User: The target is a PRD domain-containing protein from Clostridium.

Target sequence: MNLKERIKILKDANQIDNSVEVSLLNIINMFWDNFNIKLTEKNGSMLITHLAVALERIKQGKCKTGIDEDIYKEIQQNEFYGKSVNALSKIADICNIDIPYNEQTFIIMHLCTLFQNNLWESD

Starting minibinder: MNRLFRMLLKIEVAILIDSGNEELLLEEAKEAAEAGAFDAFLAALSRYAERSSGEDRRRAEKIEKVVASAGNDDPVELAREVIRALRQ

Predicted starting complex, target first:
């Protein structure tokens, strides 16, 4: 399984449309171009699945309850929080949408995990 | 790190069950098996059942039953049992 195959499964299941599919592929390219991170099934499967469902939910005008506040306070202390906020901004630009605060909290948690794991794997 | 993985897995499992994406739920179980993360996958199912009991009690009860009778340390077989139970 690779991320392109994961995105196709999500699309074939009608969970995302062509627009979200293209956005996800552009997001994968953005991580390579701007962060020198090759997204794979191992490091990116949960992020890609979450983004797919969240982006489709946002397009429908639906909003989900955010992450628990005590947990998010801990995420904000993560050394990769600032880098994750920057990456989220680039994701929003690629998708040409405003991402609601509650959705941002879960995406930032995924991004912190991605950057933290990449630090350990890059050597 | 183990704590973040467990939190992310709970979120992922809930997404896949809610959307009825059986193919990706099985794939997530395969990835958990490869990672030696049976207890994390079991905990994710338990968390989903807890969250659902107030809104979808029938689905929660079916998942709780599968979790309670888990005699298999294989996340893939557990995921198959969940899928089978939810189709009923």
């Amino acid at each position: 399984m690779n991320l392109k195959e994961r995105i196709k499964i999500l699309k074939d299941a009608n969970q995302i449309d062509n627009s979200v599919e293209v956005s996800l592929l552009n997001i994968i390219n953005m991580f390579w171009d701007n962060f020198n991170i090759k997204l794979t099934e191992k490091n990116g499967s949960m992020l890609i699945t979450h983004l797919a469902v969240a982006l489709e939910r946002i397009k429908q005008g639906k909003c989900k309850t955010g992450i628990d506040e005590d947990i998010y306070k801990e995420i904000q202390q993560n050394e990769f929080y600032g880098k994750s906020v920057n990456a989220l901004s680039k994701i929003a630009d690629i998708c040409n949408i405003d991402i609601p605060y509650n959705e941002q909290t879960f995406i930032i948690m995924h991004l912190c995990t991605l950057f933290q794991n990449n630090l350990w794997e890059s050597d | 790190m183990n704590r973040l993985f467990r939190m992310l897995l709970k979120i992922e499992v809930a997404i896949l069950i809610d959307s009825g994406n059986e193919e990706l739920l099985l794939e997530e179980a395969k990835e958990a098996a490869e990672a030696g993360a049976f207890d994390a996958f079991l905990a994710a199912l338990s968390r989903y059942a807890e969250r659902s009991s107030g809104e979808d009690r029938r689905r929660a009860e079916k998942i709780e039953k599968v979790v309670a009778s888990a005699g298999n340390d294989d996340p893939v077989e557990l995921a198959r049992e969940v899928i089978r139970a939810l189709r009923q």

Advisor: All structures and effects on binding here are a prediction model's presumably reasonable guesses, not measurements.

User: What does leucine in place of the binder's Glu31 do?

Advisor: Predicted binding is greatly improved, and this variant becomes the template. Glu31, in helix 2, forms a salt bridge with target Arg6 but lies near the like-charged target Glu41. Leucine packs against target Glu41 and Trp120, while binder Phe5 and Leu9 also gain contact with Trp120. Relief of repulsion and added packing probably outweigh the lost salt bridge.

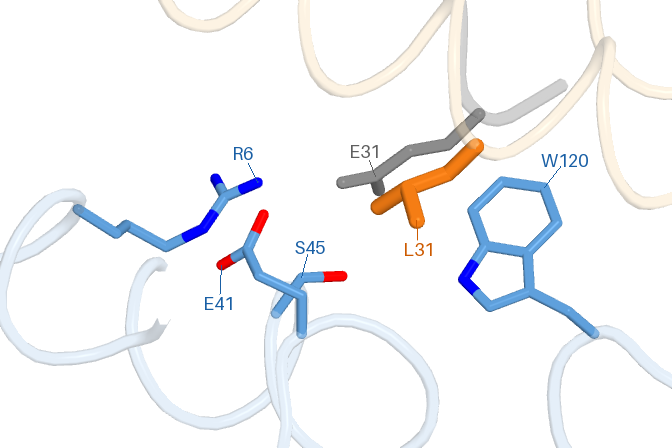
Leucine (orange) in place of binder Glu31 (gray), with target Arg6, Glu41 and Trp120 (blue). Dashes in these pictures mark polar contacts in a single prediction; only those that persist from model to model count as bonds in the text.

User: And valine in place of Leu16 in that template?

Advisor: The calculation strongly disfavors it. Leu16, in helix 1, only grazes target Thr49, and valine makes no lasting contact. Binder Phe5 and Leu9 also lose target Trp120. Valine suits helices less well than leucine, so it may shift how this helix sits.

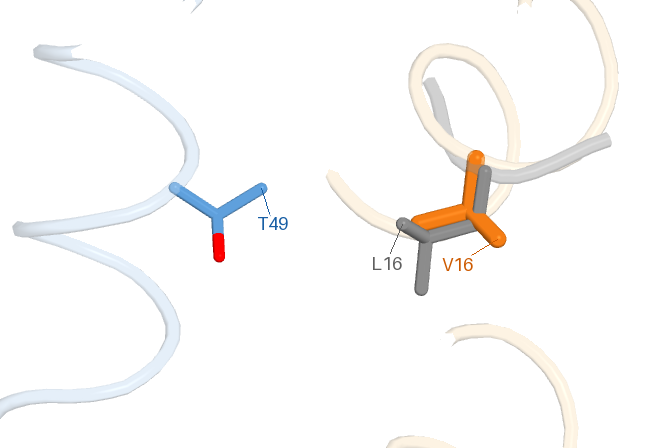
Valine in place of binder Leu16, with target Thr49.

User: What about tyrosine in place of Arg3, phenylalanine in place of Leu16 and glutamate in place of Ala32?

Advisor: Together they are expected to hurt badly. In the template, Arg3 pairs with target Glu74, Leu16 brushes target Thr49, and Ala32 rests against target Trp120. The variant cannot be placed reliably on the target, so its contacts are unknown and no single mutation can be blamed.

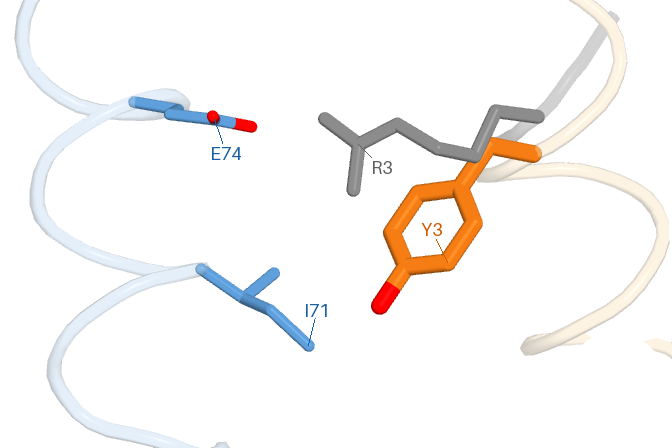
Tyrosine in place of binder Arg3, with target Ile71 and Glu74.

User: Suppose the binder has tyrosine in place of Phe5, isoleucine in place of Ser19 and glutamate in place of Asp39?

Advisor: Predicted binding is reduced. In helix 1, Tyr5 keeps target Met46 but loses Leu119 and Trp120, and Ile19 touches target Gln15 without serine's hydrogen bond. Binder Asn21 loses its bond to Gln15 too. Position 39, in helix 3, has no stable target contact either way, so the helix 1 mutations seem likelier causes.

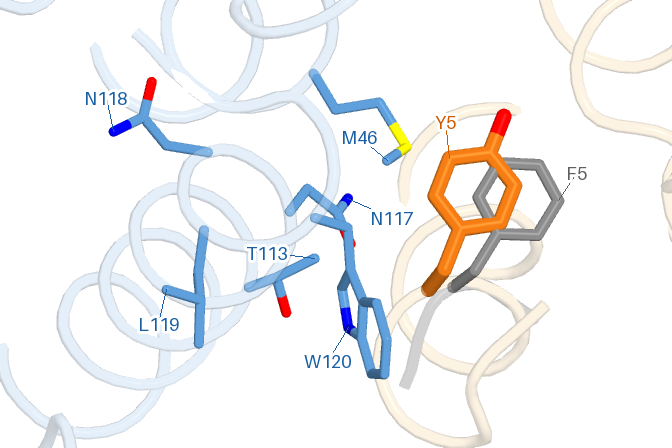
Tyrosine in place of binder Phe5, with target Met46, Leu119 and Trp120.

User: How about leucine in place of Phe5, methionine in place of Glu27 and isoleucine in place of Ala37?

Advisor: This variant is heavily disfavored by the calculation. Leu5 retains only target Met46, loop residue 37 loses its faint touch on target Trp120, and binder Leu9 and Leu31 leave that tryptophan as well. Met27 keeps target Met1 and removes a like charge near target Glu41, but any benefit appears outweighed by lost packing.

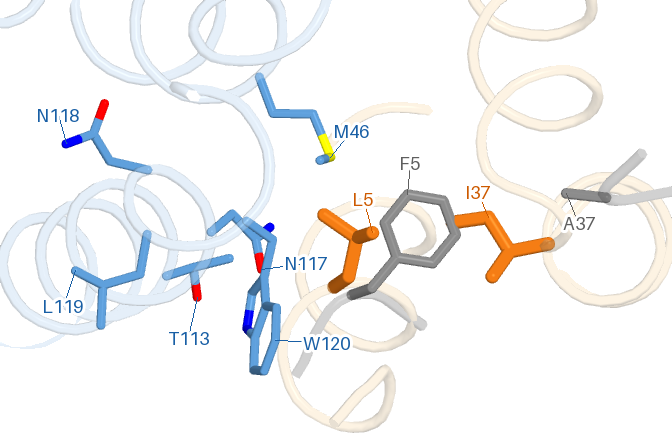
Leucine and isoleucine in place of binder Phe5 and Ala37, with target Met46, Leu119 and Trp120.

User: What happens with glutamine in place of Leu8?

Advisor: Predicted binding drops sharply. From helix 1, Leu8 lies against target Met46, Met109, His110 and Thr113. Glutamine keeps all but Met109, while binder Phe5 and Leu9 lose target Trp120. Burying a polar amide in this partly hydrophobic patch is probably costly.

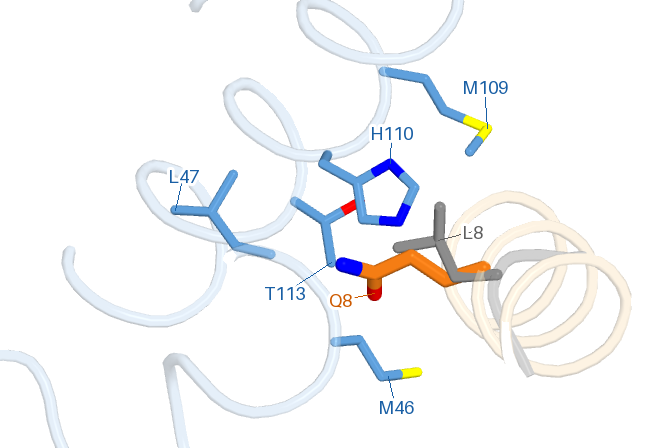
Glutamine in place of binder Leu8, with target Met46, Met109, His110 and Thr113.

User: And glutamine in place of the binder's Met1, methionine in place of Leu9 and phenylalanine in place of Leu31?

Advisor: They are expected to hurt considerably. Phe31 meets target Lys42 and Met46 instead of Glu41 and Trp120. Met9 loses Trp120 and only skims Met46, and binder Phe5 also leaves Trp120. Gln1 gains a contact with that tryptophan, apparently too little to compensate, though the three effects cannot be separated.

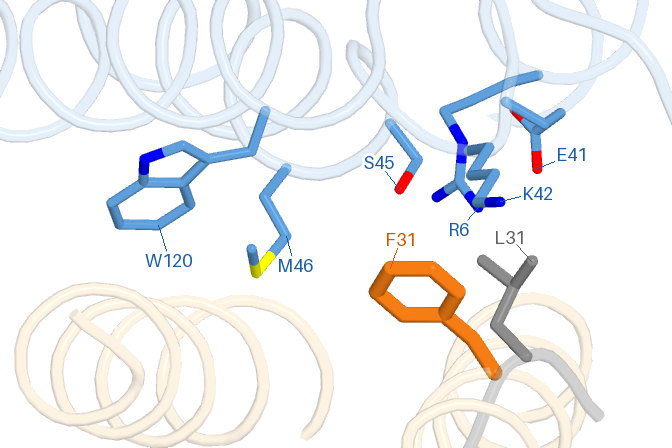
Phenylalanine in place of binder Leu31, with target Glu41, Lys42, Met46 and Trp120.

User: What does tyrosine in place of Asn21 do?

Advisor: Predicted binding is much reduced. This binder loop residue trades a hydrogen bond to target Gln15 for packing against target Leu10, Ala13 and Gln15. Farther away, binder Phe5 and Leu9 lose target Trp120. The bulky ring may gain its local contacts by displacing the binder elsewhere.

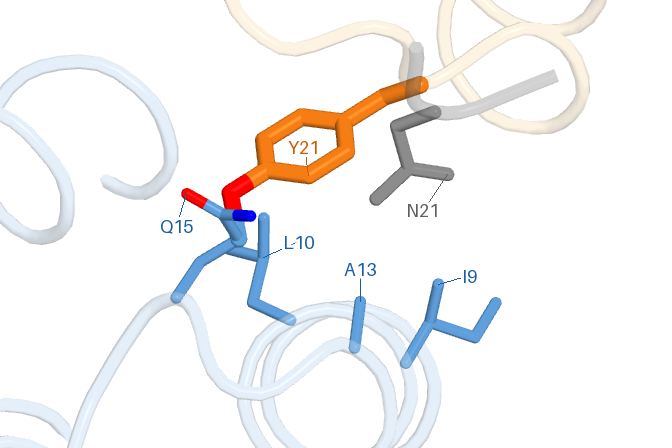
Tyrosine in place of binder Asn21, with target Leu10, Ala13 and Gln15.

User: How does the binder fare with alanine in place of Leu8 and threonine in place of both Ile11 and Ser19?

Advisor: Predicted binding is essentially unchanged, so the template stays. Ala8 keeps only target Met46. Thr11 exchanges packing against target Phe106 for light contact with it and its neighbors, and Thr19 loses the hydrogen bond to target Gln15. Binder Leu4 moves from target Met109 to Cys112. Leucine's bulk at position 8 thus seems dispensable, at least in this combination.

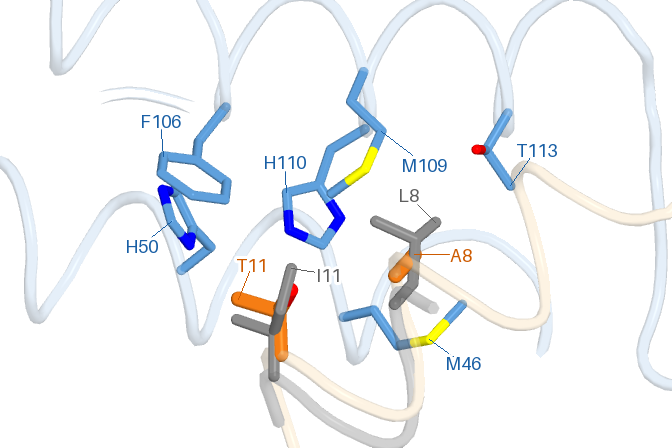
Alanine and threonine in place of binder Leu8 and Ile11, with target Met46, Phe106 and Met109.

User: What about lysine in place of Glu27?

Advisor: The calculation disfavors it by a wide margin. This helix 2 position switches from target Met1 to Ile9, and binder Met7 loses target Met109. Removing a negative charge near target Glu41 looks helpful in principle, and the contacts do not readily explain so large a decline.

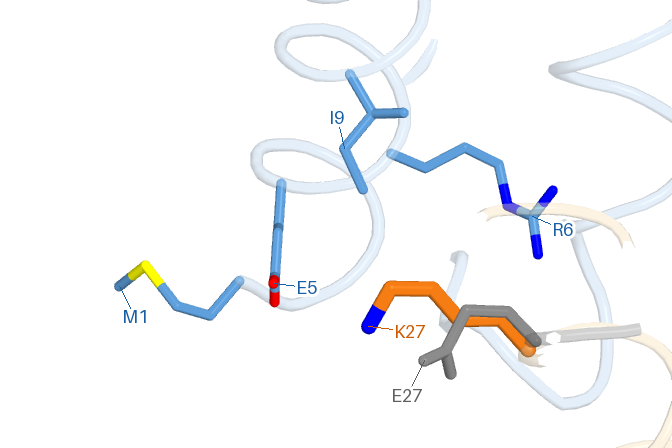
Lysine in place of binder Glu27, with target Met1, Arg6 and Ile9.

User: And lysine in place of Asn2, aspartate in place of Ile15 and phenylalanine in place of Glu28?

Advisor: Predicted binding falls steeply, and no dependable bound arrangement emerges. In the template, Asn2 hardly reaches target Asp123, Ile15 packs against target Val53, and Glu28 makes a salt bridge to target Arg6 and a hydrogen bond to Ser45. Charging a hydrophobic contact or removing those polar bonds could each be responsible.

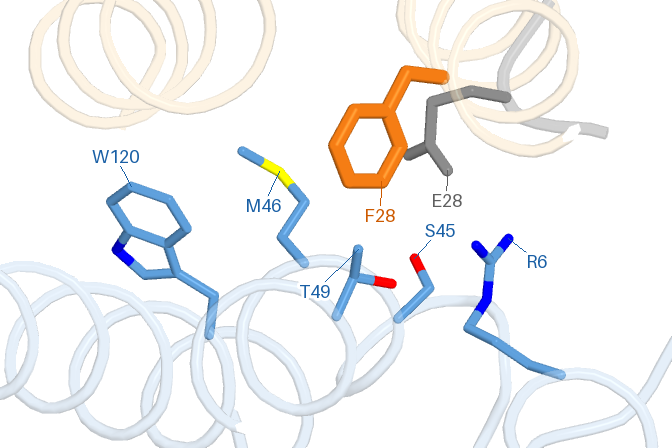
Phenylalanine in place of binder Glu28, with target Arg6 and Ser45.

User: What does serine in place of Ile11 do?

Advisor: It is expected to help, and it joins Leu31 in the template. Both side chains contact target Phe106 from helix 1, so the contacts leave the gain unexplained. A small polar residue may better suit a site that also includes target His50 and Lys64.

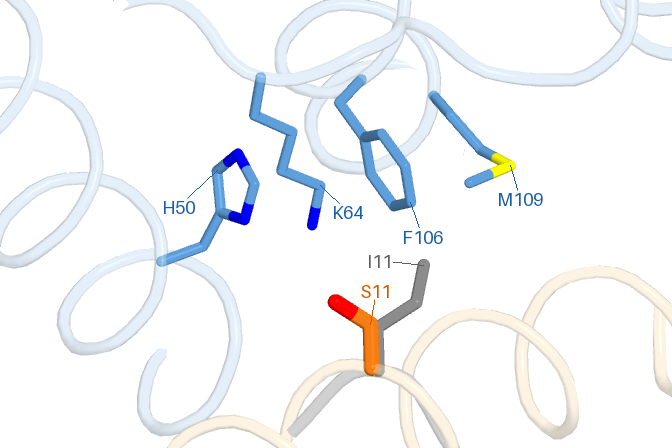
Serine in place of binder Ile11, with target His50, Lys64 and Phe106.

User: And aspartate in place of that Ser11?

Advisor: On this template, predicted binding is reduced. Aspartate gains a hydrogen bond to target His50 and a salt bridge to Lys64 but gives up Phe106, while binder Phe5 and Leu9 lose target Trp120. With these neighboring residues, the new polar bonds may come at the expense of packing.

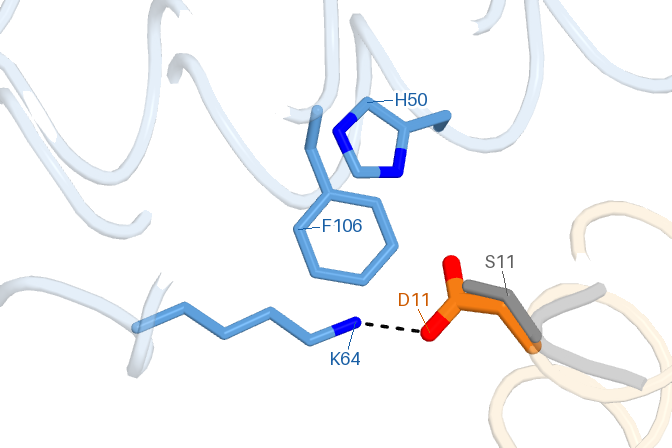
Aspartate in place of binder Ser11, with target His50, Lys64 and Phe106.

User: How about arginine in place of Glu23?

Advisor: The mutation is strongly disfavored by the calculation. Either residue touches target Ile9 from helix 2, yet binder Phe5 and Leu9 again lose target Trp120. The charge reversal may alter the binder's seating, but the local contact offers no explanation.

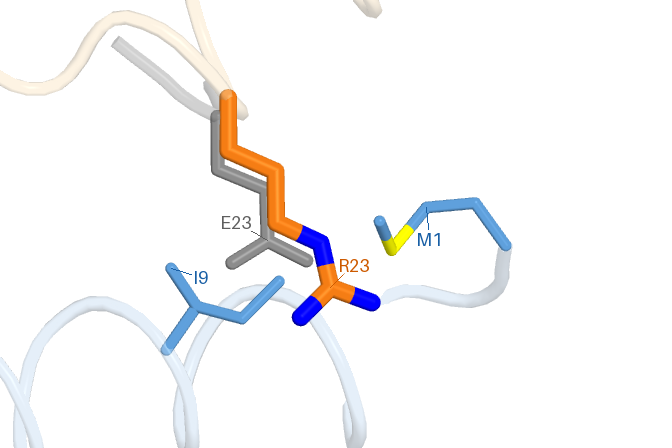
Arginine in place of binder Glu23, with target Met1 and Ile9.

User: What happens with alanine in place of Leu8, aspartate in place of Ser11 and valine in place of Glu12?

Advisor: Predicted binding is improved, and all three enter the template. Asp11 now hydrogen bonds to target His50 and His110, pairs with Lys64 and retains Phe106. Ala8 keeps target Met46 and Thr113. Val12 packs against target Met46 and Thr49, giving up glutamate's salt bridge to Arg6 and hydrogen bond to Thr49. Binder Leu4 gains a backbone hydrogen bond to target Thr113. Since aspartate alone is disfavored, smaller neighbors may let helix 1 settle where Asp11 fits, though neither is tested singly.

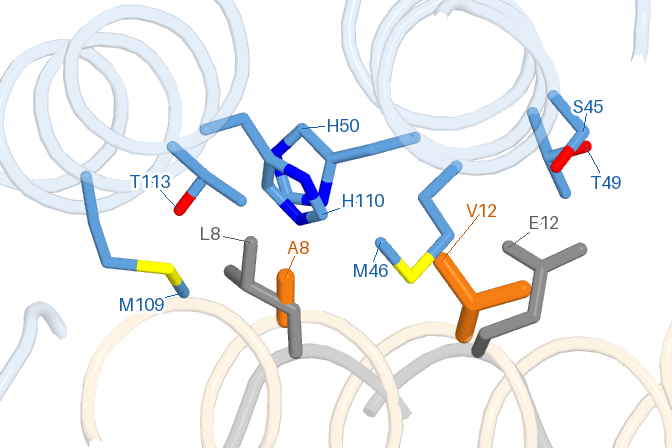
Valine and alanine in place of binder Glu12 and Leu8, with target Met46, Thr49 and Thr113.

User: And alanine in place of Met7?

Advisor: The calculation shows little difference, and the template keeps methionine. Met7, in helix 1, touches target Ile67, Ile71 and Met109, whereas alanine reaches only Met109. The two isoleucine contacts therefore seem to contribute little.

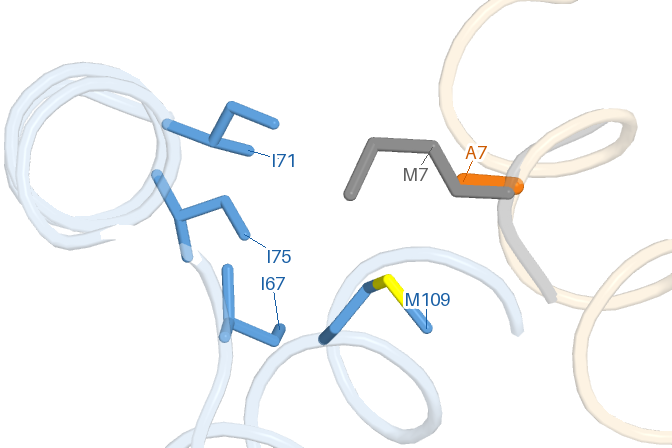
Alanine in place of binder Met7, with target Ile67, Ile71 and Met109.

User: Which design comes out best overall?

Advisor: It has alanine in place of Leu8, aspartate in place of Ile11, valine in place of Glu12 and leucine in place of Glu31. Its predicted binding is far better than the starting design's, and its interface is modelled with confidence.

Final sequence: MNRLFRMALKDVVAILIDSGNEELLLEEAKLAAEAGAFDAFLAALSRYAERSSGEDRRRAEKIEKVVASAGNDDPVELAREVIRALRQ

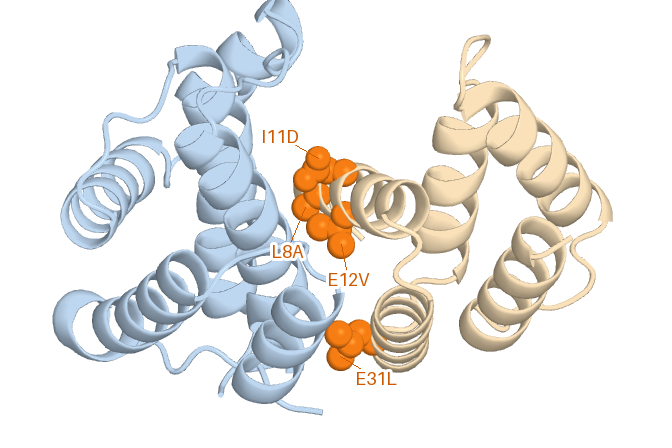
The final complex, with the target pale blue, the binder pale orange and side chains that differ from the start as orange spheres.

User: What does this target want from a binder?

Advisor: Along helix 1, the predictions favor Asp11 facing target His50, Lys64 and His110, when accompanied by small nonpolar Ala8 and Val12 against target Met46. Hydrophobic Leu4, Phe5 and Ile15 flank them, while Ser19 and Asn21 hydrogen bond to target Gln15. Position 7 tolerates a small side chain. On helix 2, they favor leucine over glutamate at 31, beside target Glu41, and retain glutamates at 23, 27 and 28, the last paired with target Arg6.

They disfavor glutamine at binder position 8, valine at 16, tyrosine at 21, positive charges at 23 or 27, and Asp11 without its smaller neighbors. Lost packing against target Trp120 accompanies many disfavored variants, but it is not among the best design's main contacts, so it is more a warning sign than proof of a requirement.